# Shaping a nanobody against a 2Fe-2S ferredoxin domain

The target, a 2Fe-2S ferredoxin-type domain-containing protein from Flavobacteriales: MSDTKTTLTILVDEETHVIEMKPKQSVLEAALKNEIDAPYSCQGGVCSTCIARITEGKATMANNQILTDGEIAEGLILTCQAHPTTPTISIDYDDV

The starting nanobody: EVQLVESGGGLVQAGGSLRLSCVASGISSKMKFAAWYRQPPGNERDWVATIAISRTHYADSVKGRFTVSRDNAKNTLYLQMNSLEPEDTATYYCWDVRKRIWGQGTLVTVSS

A model of the two together, with the target as the first chain:
């Protein structure tokens, strides 16, 4: 299940990046492995510095101590905890 | 190059208030996404609050007592700290989340 590749599109600092990732990776891990300058400080789901908005696709979060149900309904995720569940996912670090 | 400078720390009695400032300077000095952290003596740096474009988040330990705000015209981030407790004693740092740049810190000491 987790061996399928996911196409991840990232908008950050008005630049769009398209990479491949595995769902076992968090969105943040995938971005950093590809040298995309994504924001973070913790990676445990206990702060909001890795927050982004999903604009396409879906993901689950392993741990979330910060985002409300309303924020999740808007499409906000903690990218350090987020794992895609669809074959493509698009996120926007500039709309938070 | 961007530099962050915190100010406003000092000694205050429990129950008191302080307002910290963090001024960003340099090319591309706008702080679109920023946070406050604190490091209590002898401990690790802990997240306090985040201010993004349209939302803020707070650690549970400071919710209702601390308010983060931003003045874009001055490239300044603020942390208003009310109802201070001795456990709030720490060096406070601002953090530019996008540029991953720390300020040098400002010491807050809350006496009982």
């Amino acid at each position: 299940m987790s061996d399928t590749k996911t196409t991840l599109t990232i908008l950050v600092d008005e630049e769009t990046h398209v990479i491949e990732m595995k769902p076992k990776q968090s969105v943040l891990e995938a971005a950093l492995k590809n040298e995309i300058d994504a924001p973070y400080s913790c990676q445990g789901g206990v702060c909001s510095t890795c927050i982004a908005r999903i604009t396409e696709g879906k993901a689950t979060m392993a741990n979330n101590q910060i985002l409300t149900d309303g924020e999740i309904a808007e499409g906000l995720i903690l990218t350090c905890q987020a794992h895609p569940t669809t074959p493509t996912i698009s996120i926007d670090y500039d709309d938070v | 190059e961007v530099q962050l400078v915190e100010s406003g720390g000092g000694l205050v009695q429990a129950g008191g208030s302080l307002r910290l400032s963090c001024v960003a300077s340099g090319i591309s000095s706008k702080m679109k996404f920023a946070a406050w952290y604190r490091q209590p003596p002898g401990n690790e740096r802990d997240w306090v609050a985040t201010i993004a474009i349209s939302r803020t988040h707070y650690a549970d330990s400071v919710k209702g007592r601390f308010t983060v705000s931003r003045d874009n015209a001055k490239n300044t981030l603020y942390l208003q700290m009310n109802s201070l407790e001795p456990e709030d004693t720490a060096t406070y740092y601002c953090w530019d989340v996008r540029k991953r740049i720390w300020g040098q810190g400002t010491l807050v000491t809350v006496s009982s």

The site is mostly loops. Target residues P39, Y40, T49, I51, I66 and the terminal V96 offer packing surfaces, while D13, D37, E71, E74, D94 and D95 supply negative charge. Numbering runs sequentially along each chain, without an antibody scheme.

All structures and outcomes here come from comparing predicted interfaces, not from measurement. Each candidate edits the current lead, initially the starting nanobody.

## CDR3 and CDR2

What does R to K at position 100 do?

Computed binding holds steady. In CDR3, lysine keeps arginine's salt bridge to target D37 and its packing against target Y40. An added hydrogen bond to the target's A38 backbone brings no clear gain, so arginine stays.

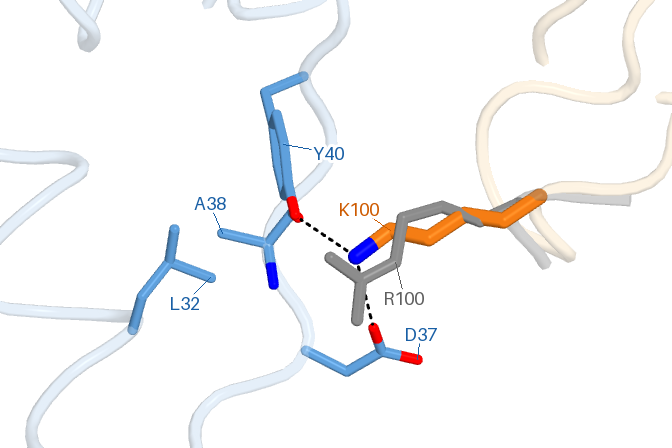
R to K at position 100 near target D37, A38 and Y40, with the old side chain gray, the new one orange and target residues blue. In every panel, a dashed line is a polar contact in that particular model; a bond that most other predictions lack is treated as absent in the text.

What about A to W at position 52 with H to L at position 57?

Computed binding goes down sharply. In the current lead, binder A52 rests against target V96, and binder H57 hydrogen-bonds to target S48 and E71. Tryptophan may be too bulky, and leucine cannot make those bonds, but the candidate has no reliable placement to check either idea.

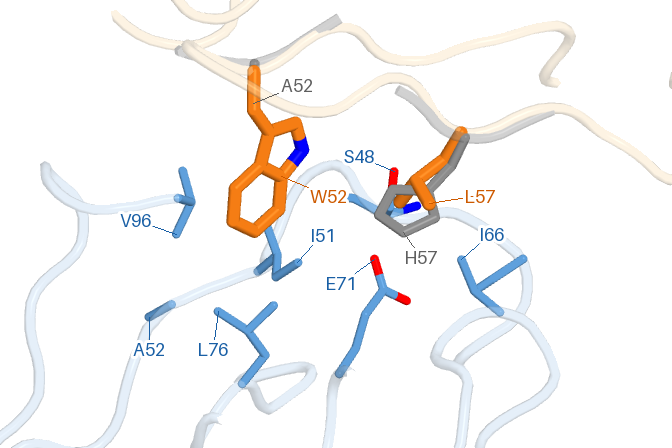
A to W at position 52 and H to L at position 57, overlaid on the earlier pose near target S48, E71 and V96.

How does I to L at position 53 fare with V to E at position 97?

Computed binding goes down. Beforehand, binder I53 makes a backbone hydrogen bond with target V96, and binder V97 lies against target P39 and T49. The new arrangement is uncertain, so neither edit can be singled out.

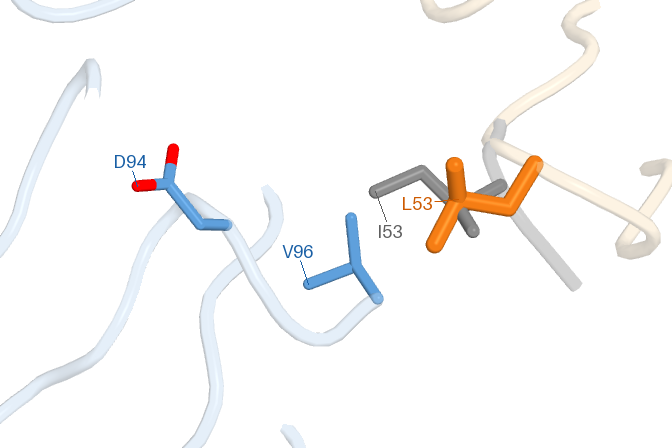
I to L at position 53, overlaid on the earlier pose near target D94 and V96.

Does R to H at position 100 matter?

Computed binding is about the same. Histidine replaces the salt bridge to target D37 with a hydrogen bond and still meets target Y40. Binder W95 gains packing against target Y40 and T49, which may compensate.

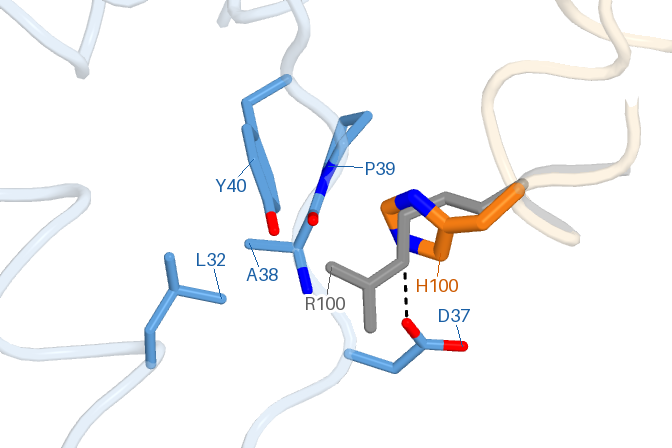
R to H at position 100 beside target D37 and Y40.

What follows from T to F at position 50?

Computed binding goes up, and this candidate becomes the current lead. Threonine's hydrogen bond to target S48 gives way to a ring lying against target T49 and I51. Binder F33 shifts from those two residues to target D94 and V96, while binder S54 loses its backbone pairing with target V96. Covering this largely nonpolar patch from position 50 seems worth the lost bonds.

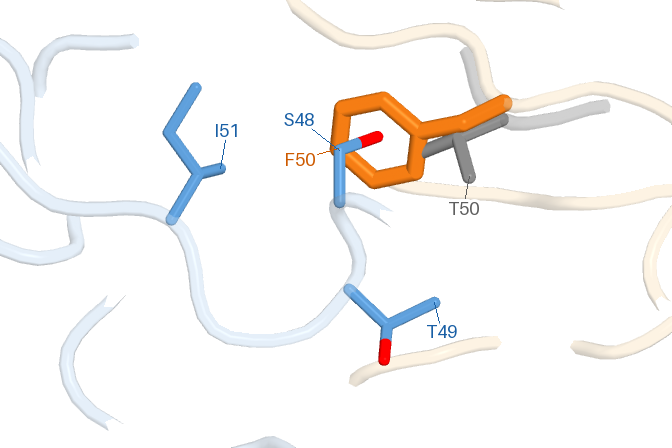
T to F at position 50 beside target S48, T49 and I51.

## The aromatic contacts and the target's tail

What happens with F to H at position 33 plus R to K at position 100?

Computed binding stays level, and neither edit is kept. In CDR1, histidine meets target D94 and V96 as phenylalanine does. Lysine retains the bonds to target D37 and A38, though packing against target Y40 lapses.

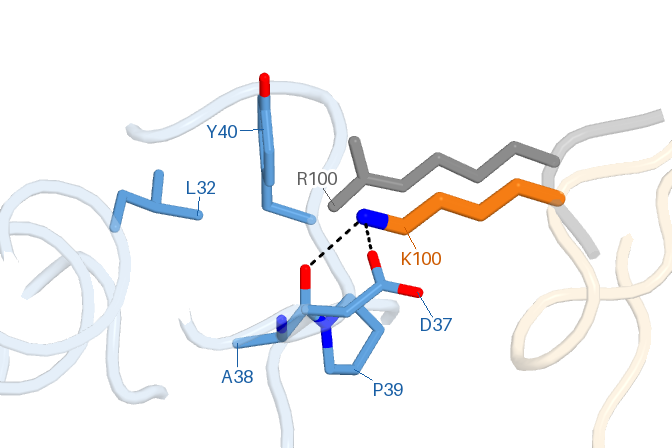
R to K at position 100 near target D37, A38 and Y40.

And F to L at position 50 with H to I at position 57?

Computed binding goes down steeply, with no dependable pose. The edits remove both the ring covering target T49 and I51 and the hydrogen-bond partner of target S48 and E71. Either loss could matter.

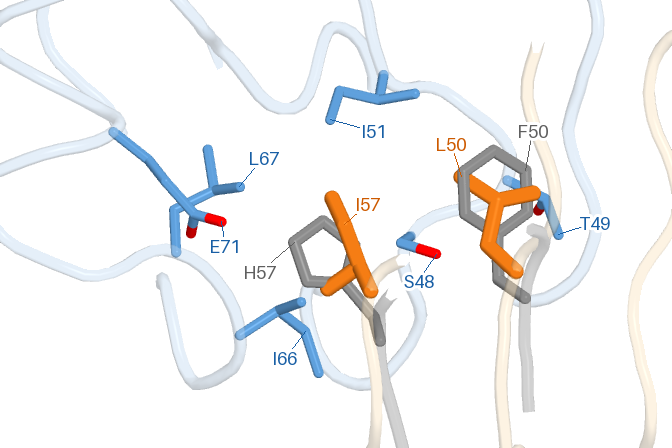
F to L at position 50 and H to I at position 57 near target S48, T49, I51 and E71.

What comes of S to K at position 54 with V to E at position 97?

Computed binding goes up, and both edits carry forward. Where serine only grazes target V96, lysine packs against it, restores the backbone hydrogen bond and forms a salt bridge with target D95, despite the like charge of target R53 nearby. Glutamate settles against target P39, which valine by now only brushes.

Gripping the acidic tail is a plausible explanation, though neither edit is tested alone. Glutamate at 97, part of an earlier losing pair, is evidently tolerable here.

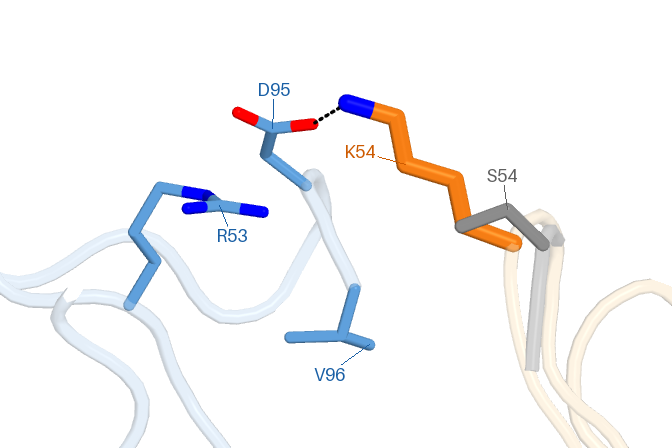
S to K at position 54 beside target R53, D95 and V96.

How does R to Y at position 100 turn out?

Computed binding goes down a long way. Tyrosine lies against target Y40 but gives up the salt bridge to target D37 and the hydrogen bond to target A38. Binder R98 also loses its bonds to target Y93 and D94. Since lysine and histidine both reach target D37 and are tolerated, that polar link probably matters.

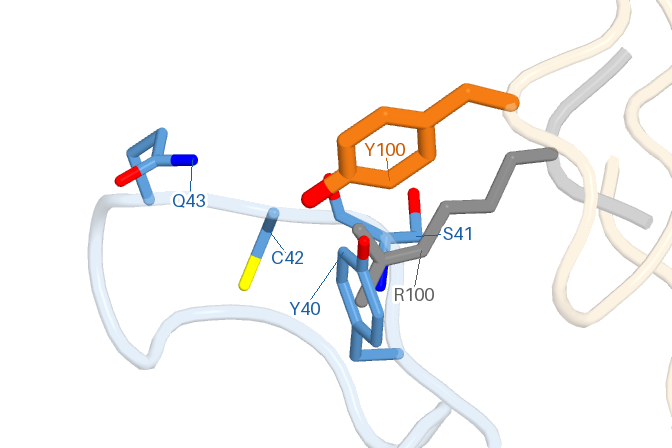
R to Y at position 100 near target Y40 and S41, with the old binder overlaid on the new pose.

What is the effect of F to I at position 33?

Computed binding goes down. Phenylalanine packs against target D94 and V96, whereas isoleucine scarcely reaches the latter. New contacts from binder Y37 and E97 do not make up the difference. A flat ring may span this gap better than a branched side chain.

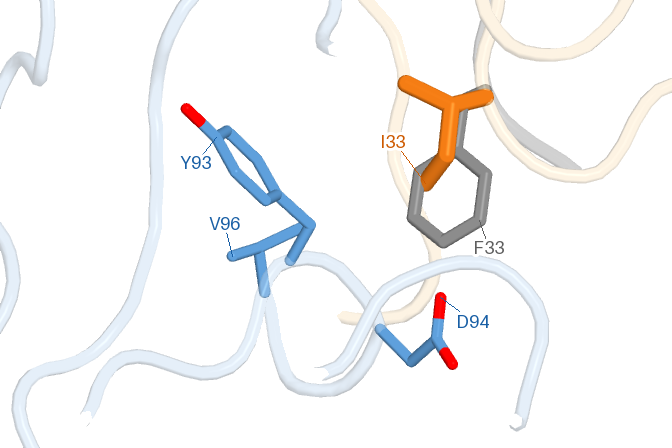
F to I at position 33 near target Y93, D94 and V96.

What about F to I at position 50 with A to G at position 52?

Computed binding goes down heavily, and the candidate cannot be placed with confidence. The edits take away the ring against target S48, T49 and I51 and the methyl group against target V96. Lost packing is a likely cause, and glycine may also loosen CDR2.

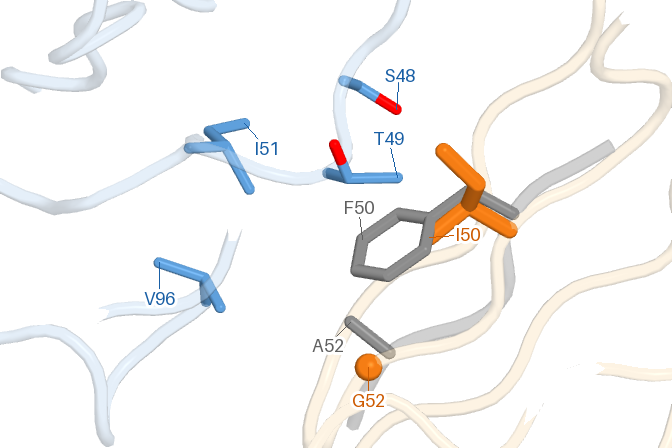
F to I at position 50 and A to G at position 52 near target T49, I51 and V96.

## The acidic patches and the flank of CDR2

Where does Y to L at position 58 with R to K at position 100 take the design?

Computed binding goes up, making this the current lead. Tyrosine has no steady target contact, and leucine just brushes target I66. Lysine keeps the salt bridge to target D37 but drops the bond to target A38.

Elsewhere, binder K32 gains salt bridges to target D13 and D94, binder F33 trades target D94 for P39, and binder F50 leaves target I51. This rearrangement may explain the gain. Lysine's earlier neutrality hints at a role for position 58, without proving it.

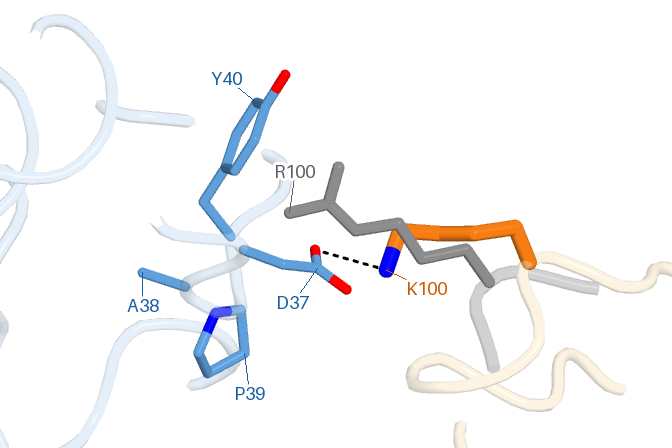
R to K at position 100 beside target D37, A38, P39 and Y40.

What do F to H at position 33 and R to L at position 98 do together?

Computed binding goes down sharply. Leucine touches target P39 but forfeits arginine's salt bridges to target D13 and D37. Histidine leaves target P39 and V96 for target I51 and the backbones of T49 and Y93. Because histidine is tolerated in an earlier pair, the lost charge is the likelier cause, though both edits may contribute.

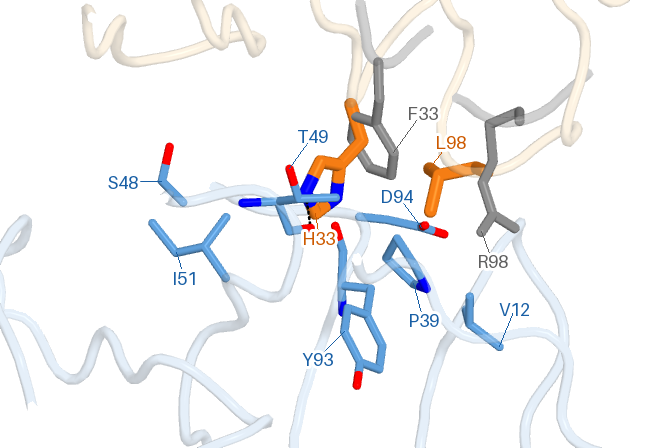
F to H at position 33 and R to L at position 98 near target P39, T49, I51 and Y93.

Does T to S at position 56 matter?

Computed binding goes up, and serine is kept. Neither side chain makes a steady contact with the target, so the contacts do not explain this gain.

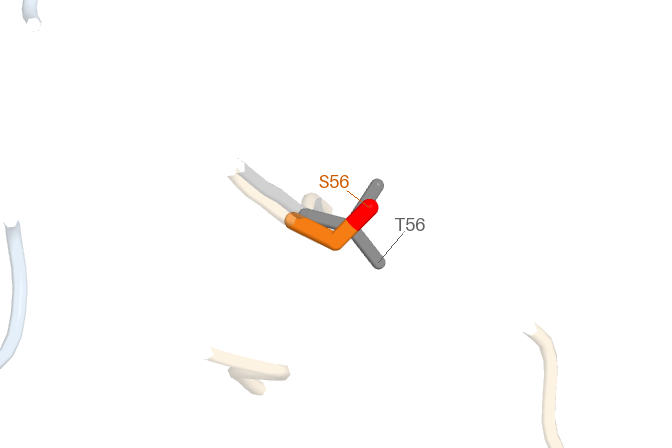
T to S at position 56, with no target residue close enough to draw.

How does F to A at position 50 fare with K to V at position 54?

Computed binding goes down by a wide margin, leaving no trustworthy pose. Alanine lacks the ring that covers target S48 and T49, and valine cannot form lysine's salt bridge to target D95. Their separate costs are unknown.

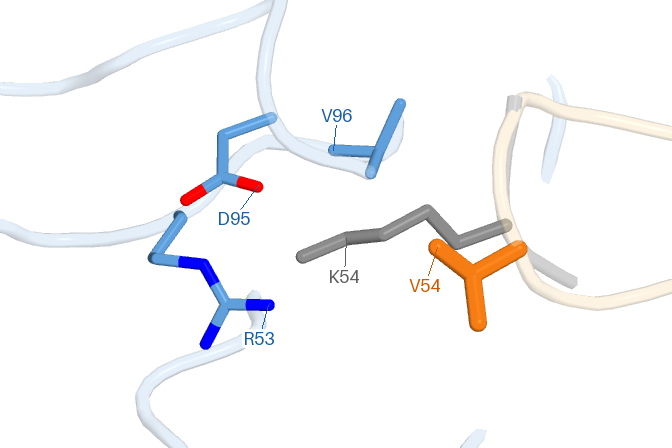
K to V at position 54, overlaid on the earlier pose near target R53, D95 and V96.

What does K to R at position 32 change?

Computed binding goes down. Both side chains form salt bridges with target D13 and D94, but packing is lost between binder I53 and target D94, and between binder R98 and target D37. Arginine's broader tip may nudge its neighbours aside.

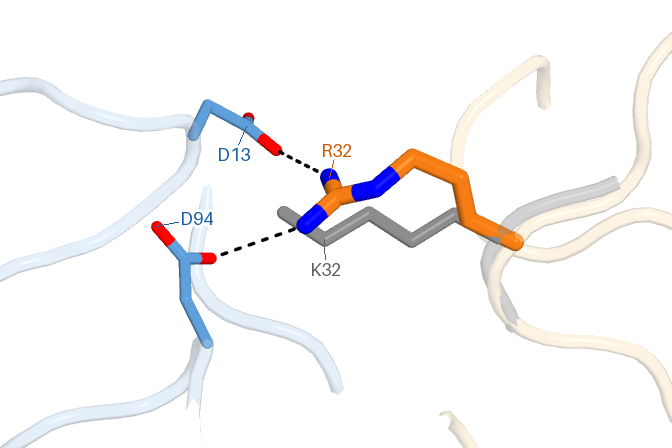
K to R at position 32 beside target D13 and D94.

What comes of E to Y at position 97?

Computed binding goes down steeply. Tyrosine removes a negative charge near target D37, keeps contact with target P39 and adds target T49, all of which looks favorable locally. However, binder K32 loses both salt bridges, and binder F33 leaves target P39. The larger ring probably disrupts more than it adds.

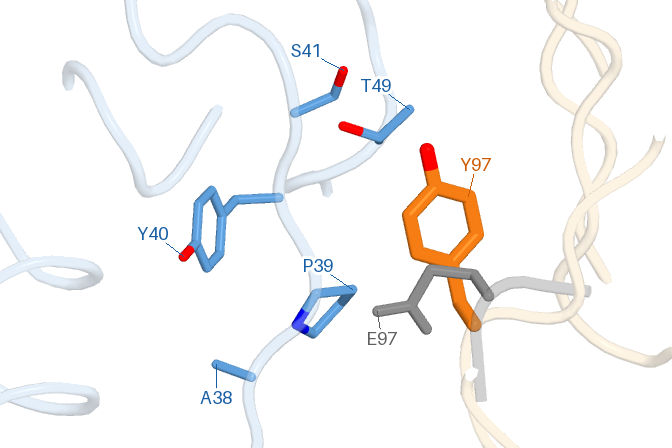
E to Y at position 97 near target P39, Y40 and T49.

## The whole interface

The best design is the candidate that introduces serine at position 56. It differs from the start by F50, K54, S56, L58, E97 and K100. Its computed binding is far above the starting nanobody's, and its interface is predicted with confidence.

Its sequence: EVQLVESGGGLVQAGGSLRLSCVASGISSKMKFAAWYRQPPGNERDWVAFIAIKRSHLADSVKGRFTVSRDNAKNTLYLQMNSLEPEDTATYYCWDERKKIWGQGTLVTVSS

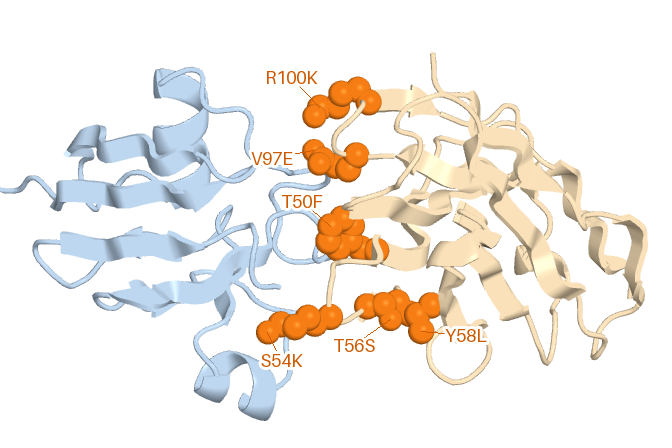
The final complex, with the target pale blue, the binder pale orange and side chains that differ from the start as orange spheres.

The predictions favor rings on the target's packing surfaces, surrounded by positive charges that meet its acids. Binder F50 covers target S48 and T49, while binder F33 meets target P39 and V96. Among the charges, binder K32 pairs with target D13 and D94, binder K54 with target D95, binder R55 with target E71 and E74, and binder R98 with target D13 and D37. Position 100 accepts arginine, lysine or histidine, each able to bond to target D37.

In CDR2, the favored design also keeps a small alanine at 52, backbone bonds from 53 and 54 to target V96, and a hydrogen-bonding histidine at 57, though these positions are only edited in pairs.

The predictions disfavor tyrosine at 97 or 100, isoleucine at 33 and arginine at 32, as well as paired edits that remove the ring at 50 or the charge at 98.